Target: YhzD-like protein from Salibacterium (possibly one domain of it): MNKYIYSYHIISTDEKSRFGVPASSQEEADAGIREAIADIEFTEPEDVQSITFDSVIKETDNYFECEGCT

Starting binder, a nanobody, numbered straight along the chain shown: QVQLVESGGGLVQAGGSLRLSCAVSGRTFSTINEGWFRQAPGKEREFVAGIKLRIGTTYVADSAKGRFTISRDNAKNSVYLQMDSLKPEDTALYYCAALEEVPDDSSSGYVRDLYWGQGTQVTVSS

Structure prediction before any mutation:
Amino acid sequence: MNKYIYSYHIISTDEKSRFGVPASSQEEADAGIREAIADIEFTEPEDVQSITFDSVIKETDNYFECEGCT
Amino acid sequence: QVQLVESGGGLVQAGGSLRLSCAVSGRTFSTINEGWFRQAPGKEREFVAGIKLRIGTTYVADSAKGRFTISRDNAKNSVYLQMDSLKPEDTALYYCAALEEVPDDSSSGYVRDLYWGQGTQVTVSS
């Protein structure tokens, strides 16, 4: 799976960061990212703002994790 | 790379207690959050309990409030889940997770990345 990286802002703590989710498409990642960030930041989806797609890490760029692949 | 190793699972009678441990090792940069998730057969993985390390605040899912307690031993770089008053509904594979802030090689910034352990089975019989 590719990893889709998003920037976001946690309002309650005024924290800005980036997080990546594995997904089969960017559309799937877009649909799940708010809840995923809320989950890992232990907060509500409404507290997660300014979600902006940043970049994608392709599965082939991570091929070292696929033992026996080139 | 960050490695998480869970232990302490097993078979226990309803009303009993277990204490899960998660040892965090390997190359780490800055651990932001640590927590426990679980997955029962045929269900999605769900949050159980977590701790934000920068402020020390703990979080427990509604299904576990009053029964489960999360704690951390900084010297051992380990996180624990004390599970009391266990119910058959708590039967699941329990995963330790760590949110790390790591350098992003493609930029001058940082990205948060989530690491998982292998899981430890908890089975609660009635």

Both the structures and the binding outcomes here are computed from modelled complexes of target and binder; none of them has been measured.

## Trial 1: N33Y + V111W

Is it true that N33Y + V111W would leave predicted binding to the target unaffected?

Result: No, predicted binding drops, and the starting design stays the current lead. N33, in CDR1, hydrogen-bonds to the backbone of the target's I40 and rests against its F42. Y33 keeps only packing, on I40 and F42. In CDR3, V111 lies on the target's R18 and F19, while W111 spreads over K3, I5, R18, G20 and I57. Meanwhile the binder's K52 loses its links to the target's E41, and R112 its salt bridge to E15. A likely reason is that the added aromatic surface doesn't repay the lost polar and charged links. The trial can't divide the blame.

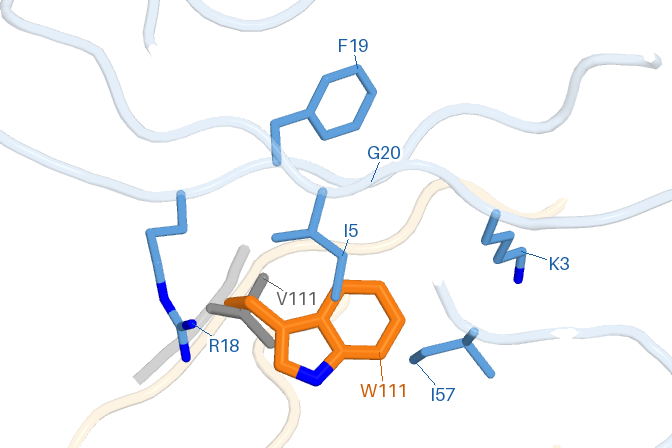
Close-up of V111W, with the old side chain gray, the new one orange, and the target's K3, I5, R18, F19, G20 and I57 blue. Each close-up shows one of several predicted models, with close polar atoms joined by dashes; the description keeps to bonds found in a majority of the models.

## Trial 2: Y59L + V111W

Is the Y59L + V111W variant predicted to be a poorer binder of the target than the current lead?

Result: No, it is predicted to be an equivalent binder, so neither substitution is carried forward. Y59, in CDR2, packs on the target's F42, and L59 does the same. W111 again covers K3, I5, R18, G20 and I57 of the target, and the modelled pose shifts a little. Perhaps leucine suffices at position 59 because it is also hydrophobic, though an effect of one substitution could be hiding an opposite effect of the other.

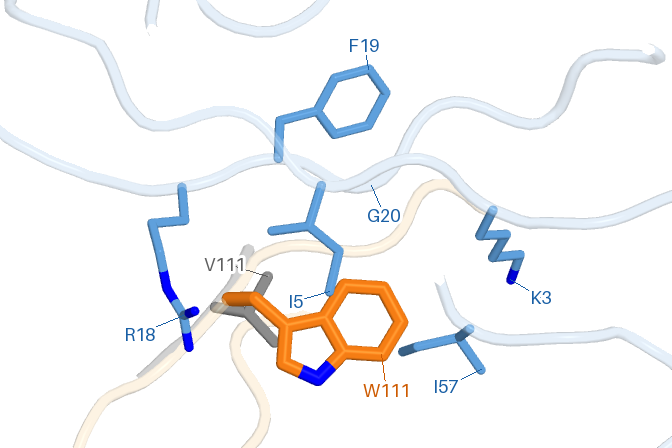
Close-up of V111W, with the target's K3, I5, R18, F19, G20 and I57.

## Trial 3: R54K

Estimate whether R54K improves, impairs, or maintains predicted binding.

Result: It likely maintains it, and the current lead is unchanged. Position 54 is in CDR2, and neither the arginine nor the lysine makes a lasting contact with the target. Both side chains are long and positively charged, so little is altered, which probably explains the flat prediction.

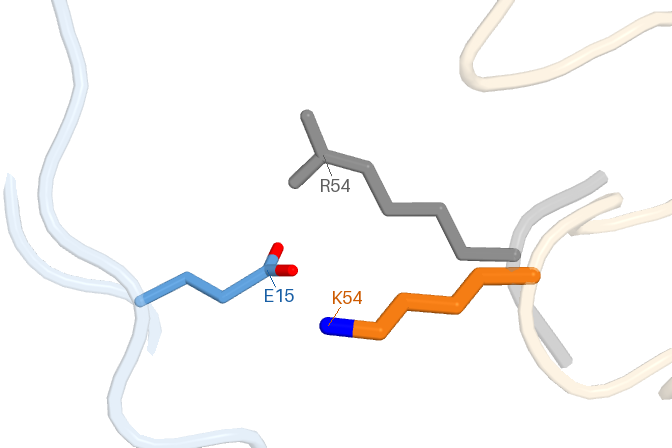
Close-up of R54K, with the target's E15.

## Trial 4: T31V + Y110P

Consider T31V + Y110P. Does it raise, lower, or preserve predicted binding to the target?

Result: It raises it, and both substitutions enter the current lead. Position 31, in CDR1, has no lasting target contact before or after. In CDR3, Y110 only grazes the target's R18, whereas P110 forms a backbone-to-backbone hydrogen bond with it. Nearby, S108 now packs on R18 and the backbone of G109 hydrogen-bonds to it. The salt bridge from the binder's D113 to the target's K3 disappears. The closer hold on R18 may outweigh that loss, but the two substitutions were never separated.

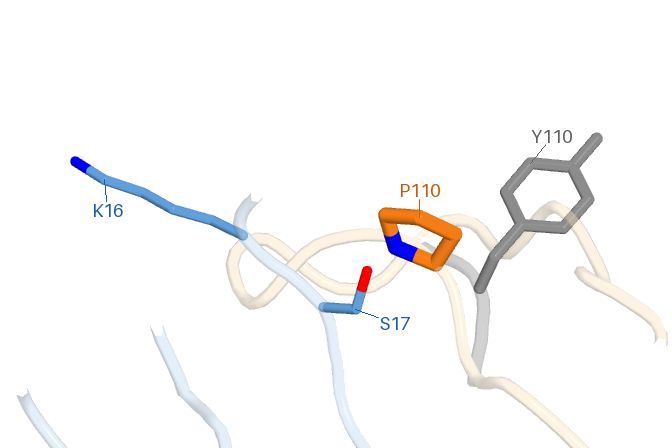
Close-up of Y110P, with the target's K16 and S17.

## Trial 5: I51V

Is I51V an upgrade in predicted binding?

Result: No, it is predicted to be more of a sidegrade, and I51 stays in the current lead. This CDR2 residue lightly touches the target's F42, as does V51. Valine is slightly smaller and equally hydrophobic, which probably explains the small effect. The salt bridge between the binder's D113 and the target's K3 returns here, yet the prediction doesn't improve.

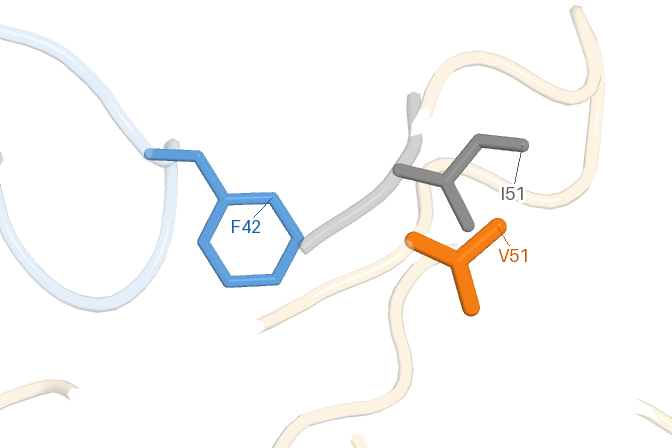
Close-up of I51V, with the target's F42.

## Trial 6: K52V + P110S

Is it true that K52V + P110S would leave predicted binding to the target unaffected?

Result: No, predicted binding drops sharply, and the current lead stands. K52, in CDR2, pairs with the target's E41 through a salt bridge and a hydrogen bond to its backbone, and also packs on F42. P110 supplies the backbone link to the target's R18. The model finds no trustworthy arrangement for the variant, so its new contacts can't be read. Valine has no charge to offer E41, which may contribute, but P110S could matter as much.

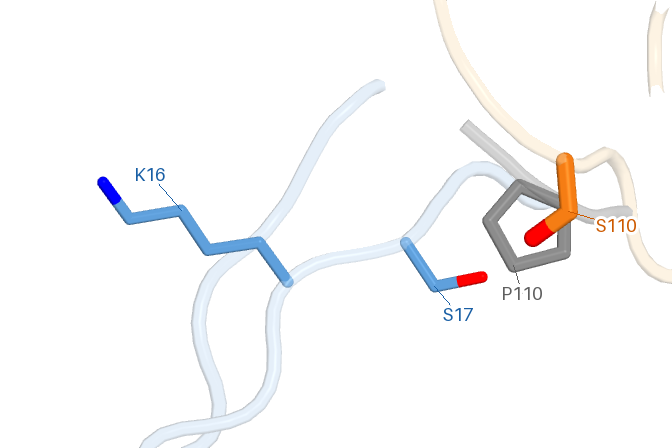
Close-up of P110S, with the target's K16 and S17.

## Trial 7: G50V

Is the G50V variant predicted to be a poorer binder of the target than the current lead?

Result: Yes, a far poorer binder by prediction, so G50 is kept. This CDR2 glycine just brushes the target's F42. V50 packs on F42 more fully, but the binder's Y59 loses its own packing there, and F37 lets go of the target's D39. Valine is bulkier than glycine, so it probably crowds its neighbours. Here the substitution stands alone, and the loss belongs to it.

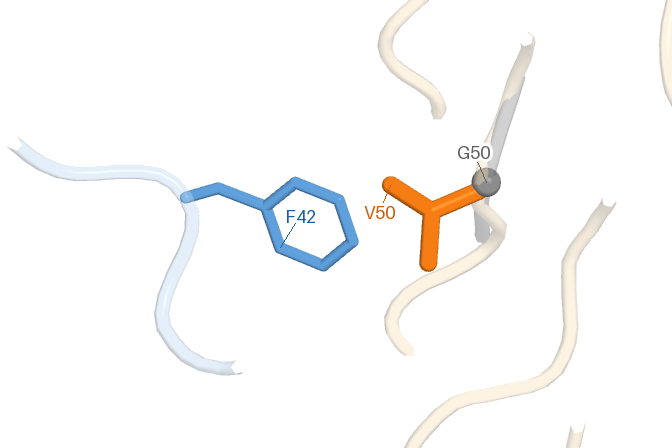
Close-up of G50V, the old binder laid onto the new pose, with the target's F42.

## Trial 8: I51Y + S108G

Estimate whether I51Y + S108G improves, impairs, or maintains predicted binding.

Result: It likely impairs it, by a wide margin, and the current lead stays put. I51 sits at the edge of the target's F42, and S108, in CDR3, packs on R18. No reliable pose emerges for the pair, so the contacts can't show what failed. Tyrosine is much larger than the valine tolerated at position 51, so crowding is possible, while glycine removes the serine side chain beside R18. The two effects remain tangled.

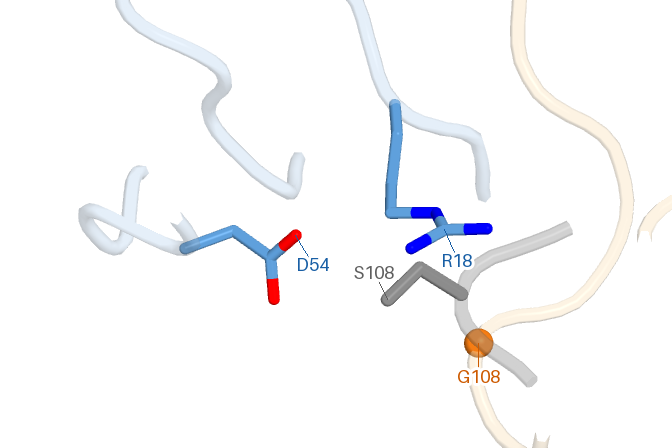
Close-up of S108G, with the target's R18 and D54.

## Trial 9: G109R

Consider G109R. Does it raise, lower, or preserve predicted binding to the target?

Result: It raises it, and R109 joins the current lead. The backbone of this CDR3 residue hydrogen-bonds to the target's R18 before and after. The new side chain also packs on S7, K16, S17 and R18 of the target and hydrogen-bonds to the backbone of Y8. In exchange, the binder's S108 gives up its packing on R18, and R109 ends near K16, which carries the same charge. The long side chain's extra contacts probably outweigh that repulsion. With a single substitution, the predicted gain is its own.

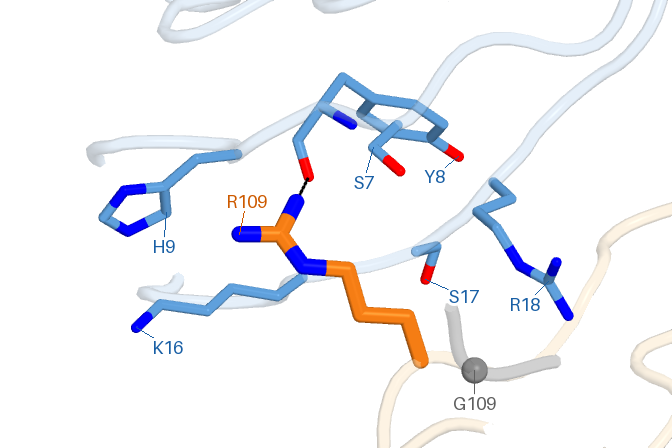
Close-up of G109R, with the target's S7, Y8, H9, K16, S17 and R18.

## Trial 10: G50V + Y59L

Is G50V + Y59L an upgrade in predicted binding?

Result: No, a steep downgrade by prediction, and nothing is carried forward. In the current lead, G50 skims the target's F42 and Y59 packs on it. The variant has no dependable pose from which to read new contacts. G50V did comparable harm alone in an earlier lead, and Y59L was tolerated beside V111W, so the added bulk at position 50 is the likelier problem, though this pair doesn't prove it.

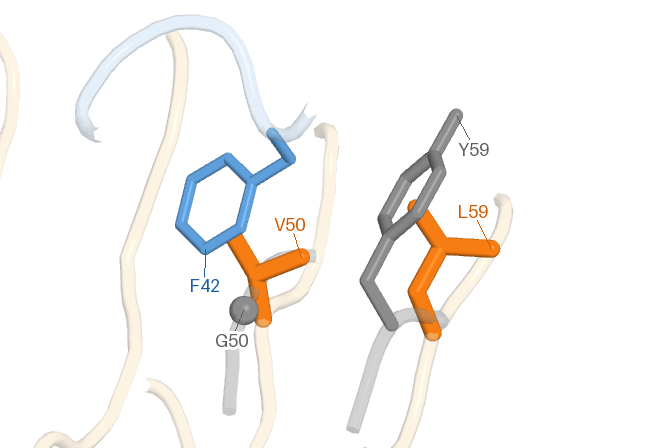
Close-up of G50V and Y59L, with the target's F42.

## Trial 11: K52S

Is it true that K52S would leave predicted binding to the target unaffected?

Result: No, predicted binding drops, and K52 stays. In the current lead this lysine hydrogen-bonds to the backbone of the target's E41 and packs on F42. S52 merely grazes F42 and loses the link to E41. The binder's F47 gains packing on the target's D39, without rescuing the prediction. Serine is short and uncharged, so it probably can't replace lysine's reach or its charge near E41.

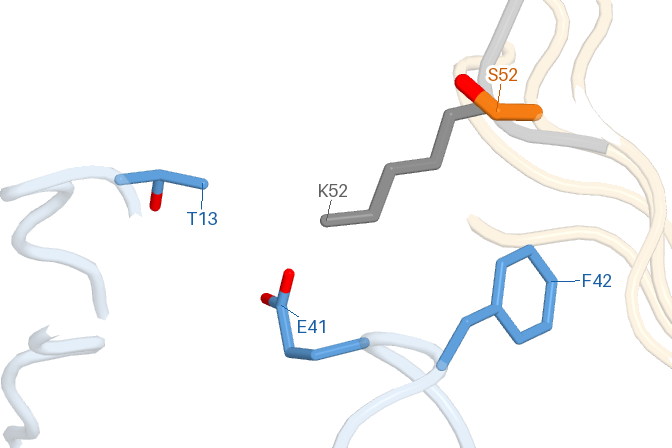
Close-up of K52S, with the target's T13, E41 and F42.

## Trial 12: R112K + D113H

Is the R112K + D113H variant predicted to be a poorer binder of the target than the current lead?

Result: No, it is predicted to be a better binder, and both substitutions enter the current lead. In CDR3, R112 has salt bridges to the target's E15 and E41, a backbone link to R18, and contacts with S17. K112 drops S17 but keeps both salt bridges and the R18 link, adding a backbone link to G20. D113 has no lasting contact, while H113 hydrogen-bonds to the target's K3 and packs on it. As the pose shifts, V111 also reaches I5 and F19. On the other side, K52 loses its hydrogen bond to E41, and R109 its contacts with S7 and Y8. Retained positive charge at position 112 plausibly helps, but credit can't be divided.

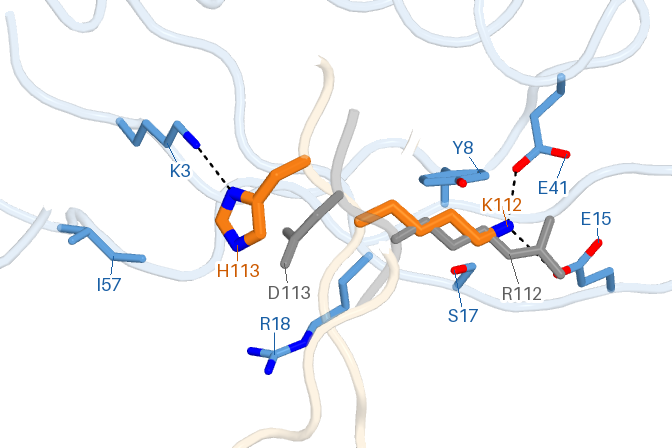
Close-up of R112K and D113H, with the target's K3, Y8, E15, S17, R18, E41 and I57.

## Trial 13: V111P + Y115F

Estimate whether V111P + Y115F improves, impairs, or maintains predicted binding.

Result: It likely impairs it, and the current lead is retained. V111 packs on the target's I5, R18 and F19, but P111 reaches only R18. Y115, also in CDR3, barely meets E65, while F115 packs on C66 and C69. The shifted pose restores the K52 and R109 contacts lost in the previous trial, yet L99 leaves F19, K112 loses G20, and H113 loses its hydrogen bond to K3. Reduced hydrophobic packing around I5 and F19 may explain the drop, with the share of each substitution unknown.

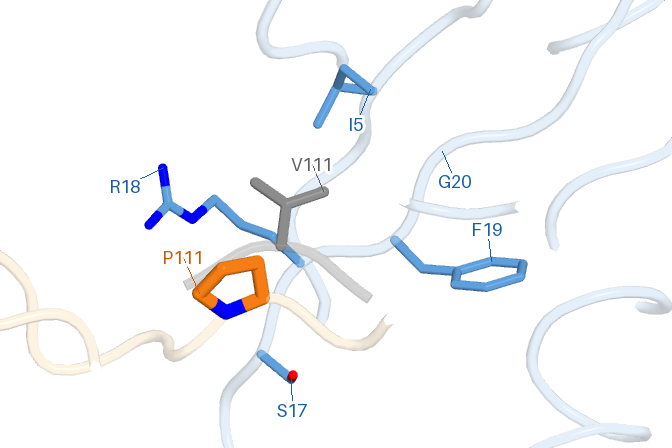
Close-up of V111P, with the target's I5, S17, R18, F19 and G20.

## Trial 14: V111Y + K112Y

Consider V111Y + K112Y. Does it raise, lower, or preserve predicted binding to the target?

Result: It lowers it, and V111 and K112 remain. Y111 just grazes the target's K3, giving up I5, R18 and F19. Y112 packs on F19 but loses the salt bridges to E15 and E41 and the backbone links to R18 and G20. The binder also adopts a different pose. Tyrosine is uncharged and can't replace lysine's salt bridges, a probable part of the loss, though the substitutions came together.

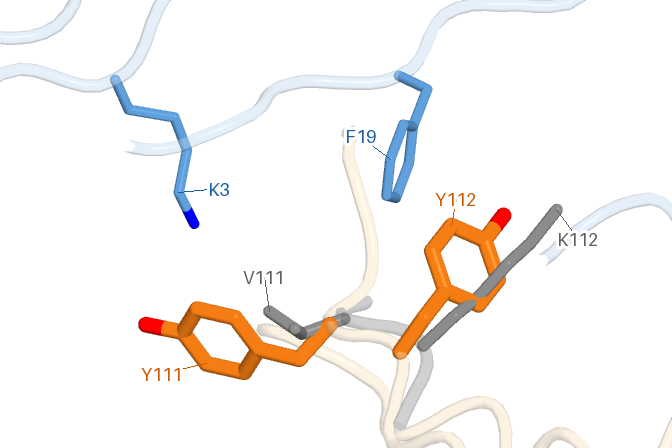
Close-up of K112Y and V111Y, the old binder laid onto the new pose, with the target's K3 and F19.

## Trial 15: G50H + L99S

Is G50H + L99S an upgrade in predicted binding?

Result: No, a severe downgrade by prediction, leaving the current lead as it was. G50 lies lightly against the target's F42, and L99, in CDR3, packs on F19 and I40. The model gives no pose worth trusting for the variant. Histidine adds bulk where glycine has none, and serine is too small and polar to replace leucine's hydrophobic packing. Either could be responsible.

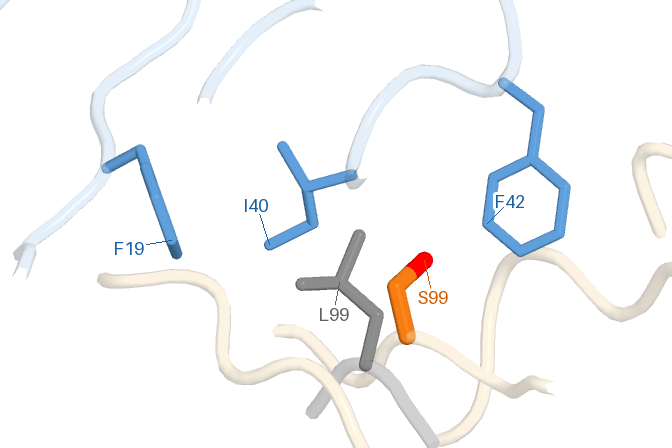
Close-up of L99S, with the target's F19, I40 and F42.

## Trial 16: I51D + D104Y

Is it true that I51D + D104Y would leave predicted binding to the target unaffected?

Result: No, predicted binding drops, and neither substitution is kept. I51 touches the target's F42 lightly, and D104, in CDR3, forms a salt bridge with R18. In the variant's different pose, neither D51 nor Y104 has a lasting target contact. Uncharged tyrosine can't restore the salt bridge, which probably contributes, but I51D may also play a part.

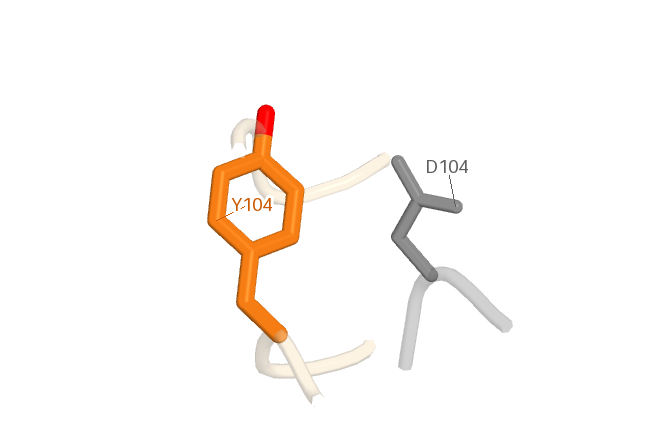
Close-up of D104Y, the old binder laid onto the new pose, with no target residue close enough to be drawn.

## Trial 17: Y59D + L114I

Is the Y59D + L114I variant predicted to be a poorer binder of the target than the current lead?

Result: Yes, a far poorer binder by prediction, and the current lead holds. Y59 packs on the target's F42, and L114, in CDR3, packs on F19 and I40. No credible pose is available to show what replaces those contacts. A charged aspartate is a poor match for hydrophobic F42, whereas leucine and isoleucine are similar in size and polarity. That points towards Y59D, without settling it.

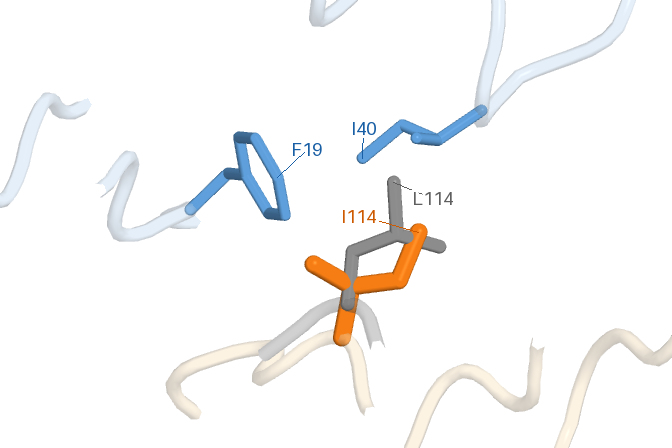
Close-up of L114I, with the target's F19 and I40.

## The final design

The overall best is the lead from trial 12, carrying T31V, G109R, Y110P, R112K and D113H. Its predicted binding is far better than the starting design's.

Final binder: QVQLVESGGGLVQAGGSLRLSCAVSGRTFSVINEGWFRQAPGKEREFVAGIKLRIGTTYVADSAKGRFTISRDNAKNSVYLQMDSLKPEDTALYYCAALEEVPDDSSSRPVKHLYWGQGTQVTVSS

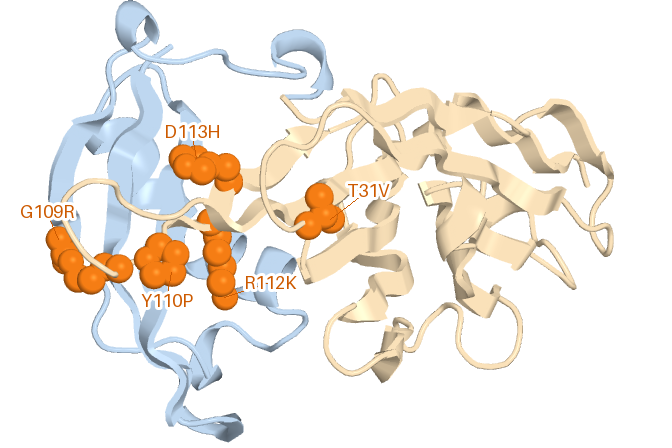
The whole final complex, with the target pale blue, the binder pale orange, and the side chains that differ from the start shown as orange spheres.

## What this target wants from a binder

The predictions favor a hydrophobic core flanked by matched charges. Around the target's F42, Y59 supplies packing. Leucine seems tolerable there, while a negative charge is suspect. K52 should stay long and positive near E41, since serine alone weakens the prediction. G50 should remain glycine: valine alone is very damaging, and every variant with a larger residue there fares far worse. At I51, valine is safe, while the tyrosine and aspartate variants do worse in pairs.

Against the target's F19 and I40, L99 and L114 are best left as leucines, though their replacements were tested only in pairs. V111 suits the surface around I5, R18 and F19. Proline and tyrosine there accompany losses, and tryptophan gives no gain in either pairing.

For charge, the predictions favor a positive residue at 112 facing E15 and E41, and D104 facing R18. R109 is the clearest single gain, despite lying near K16. P110 and H113 belong to improved pairs, so their individual worth is unproven. Above all, avoid bulk at position 50, and avoid trading established charge pairs or hydrophobic packing for a larger side chain merely because it touches more of the target.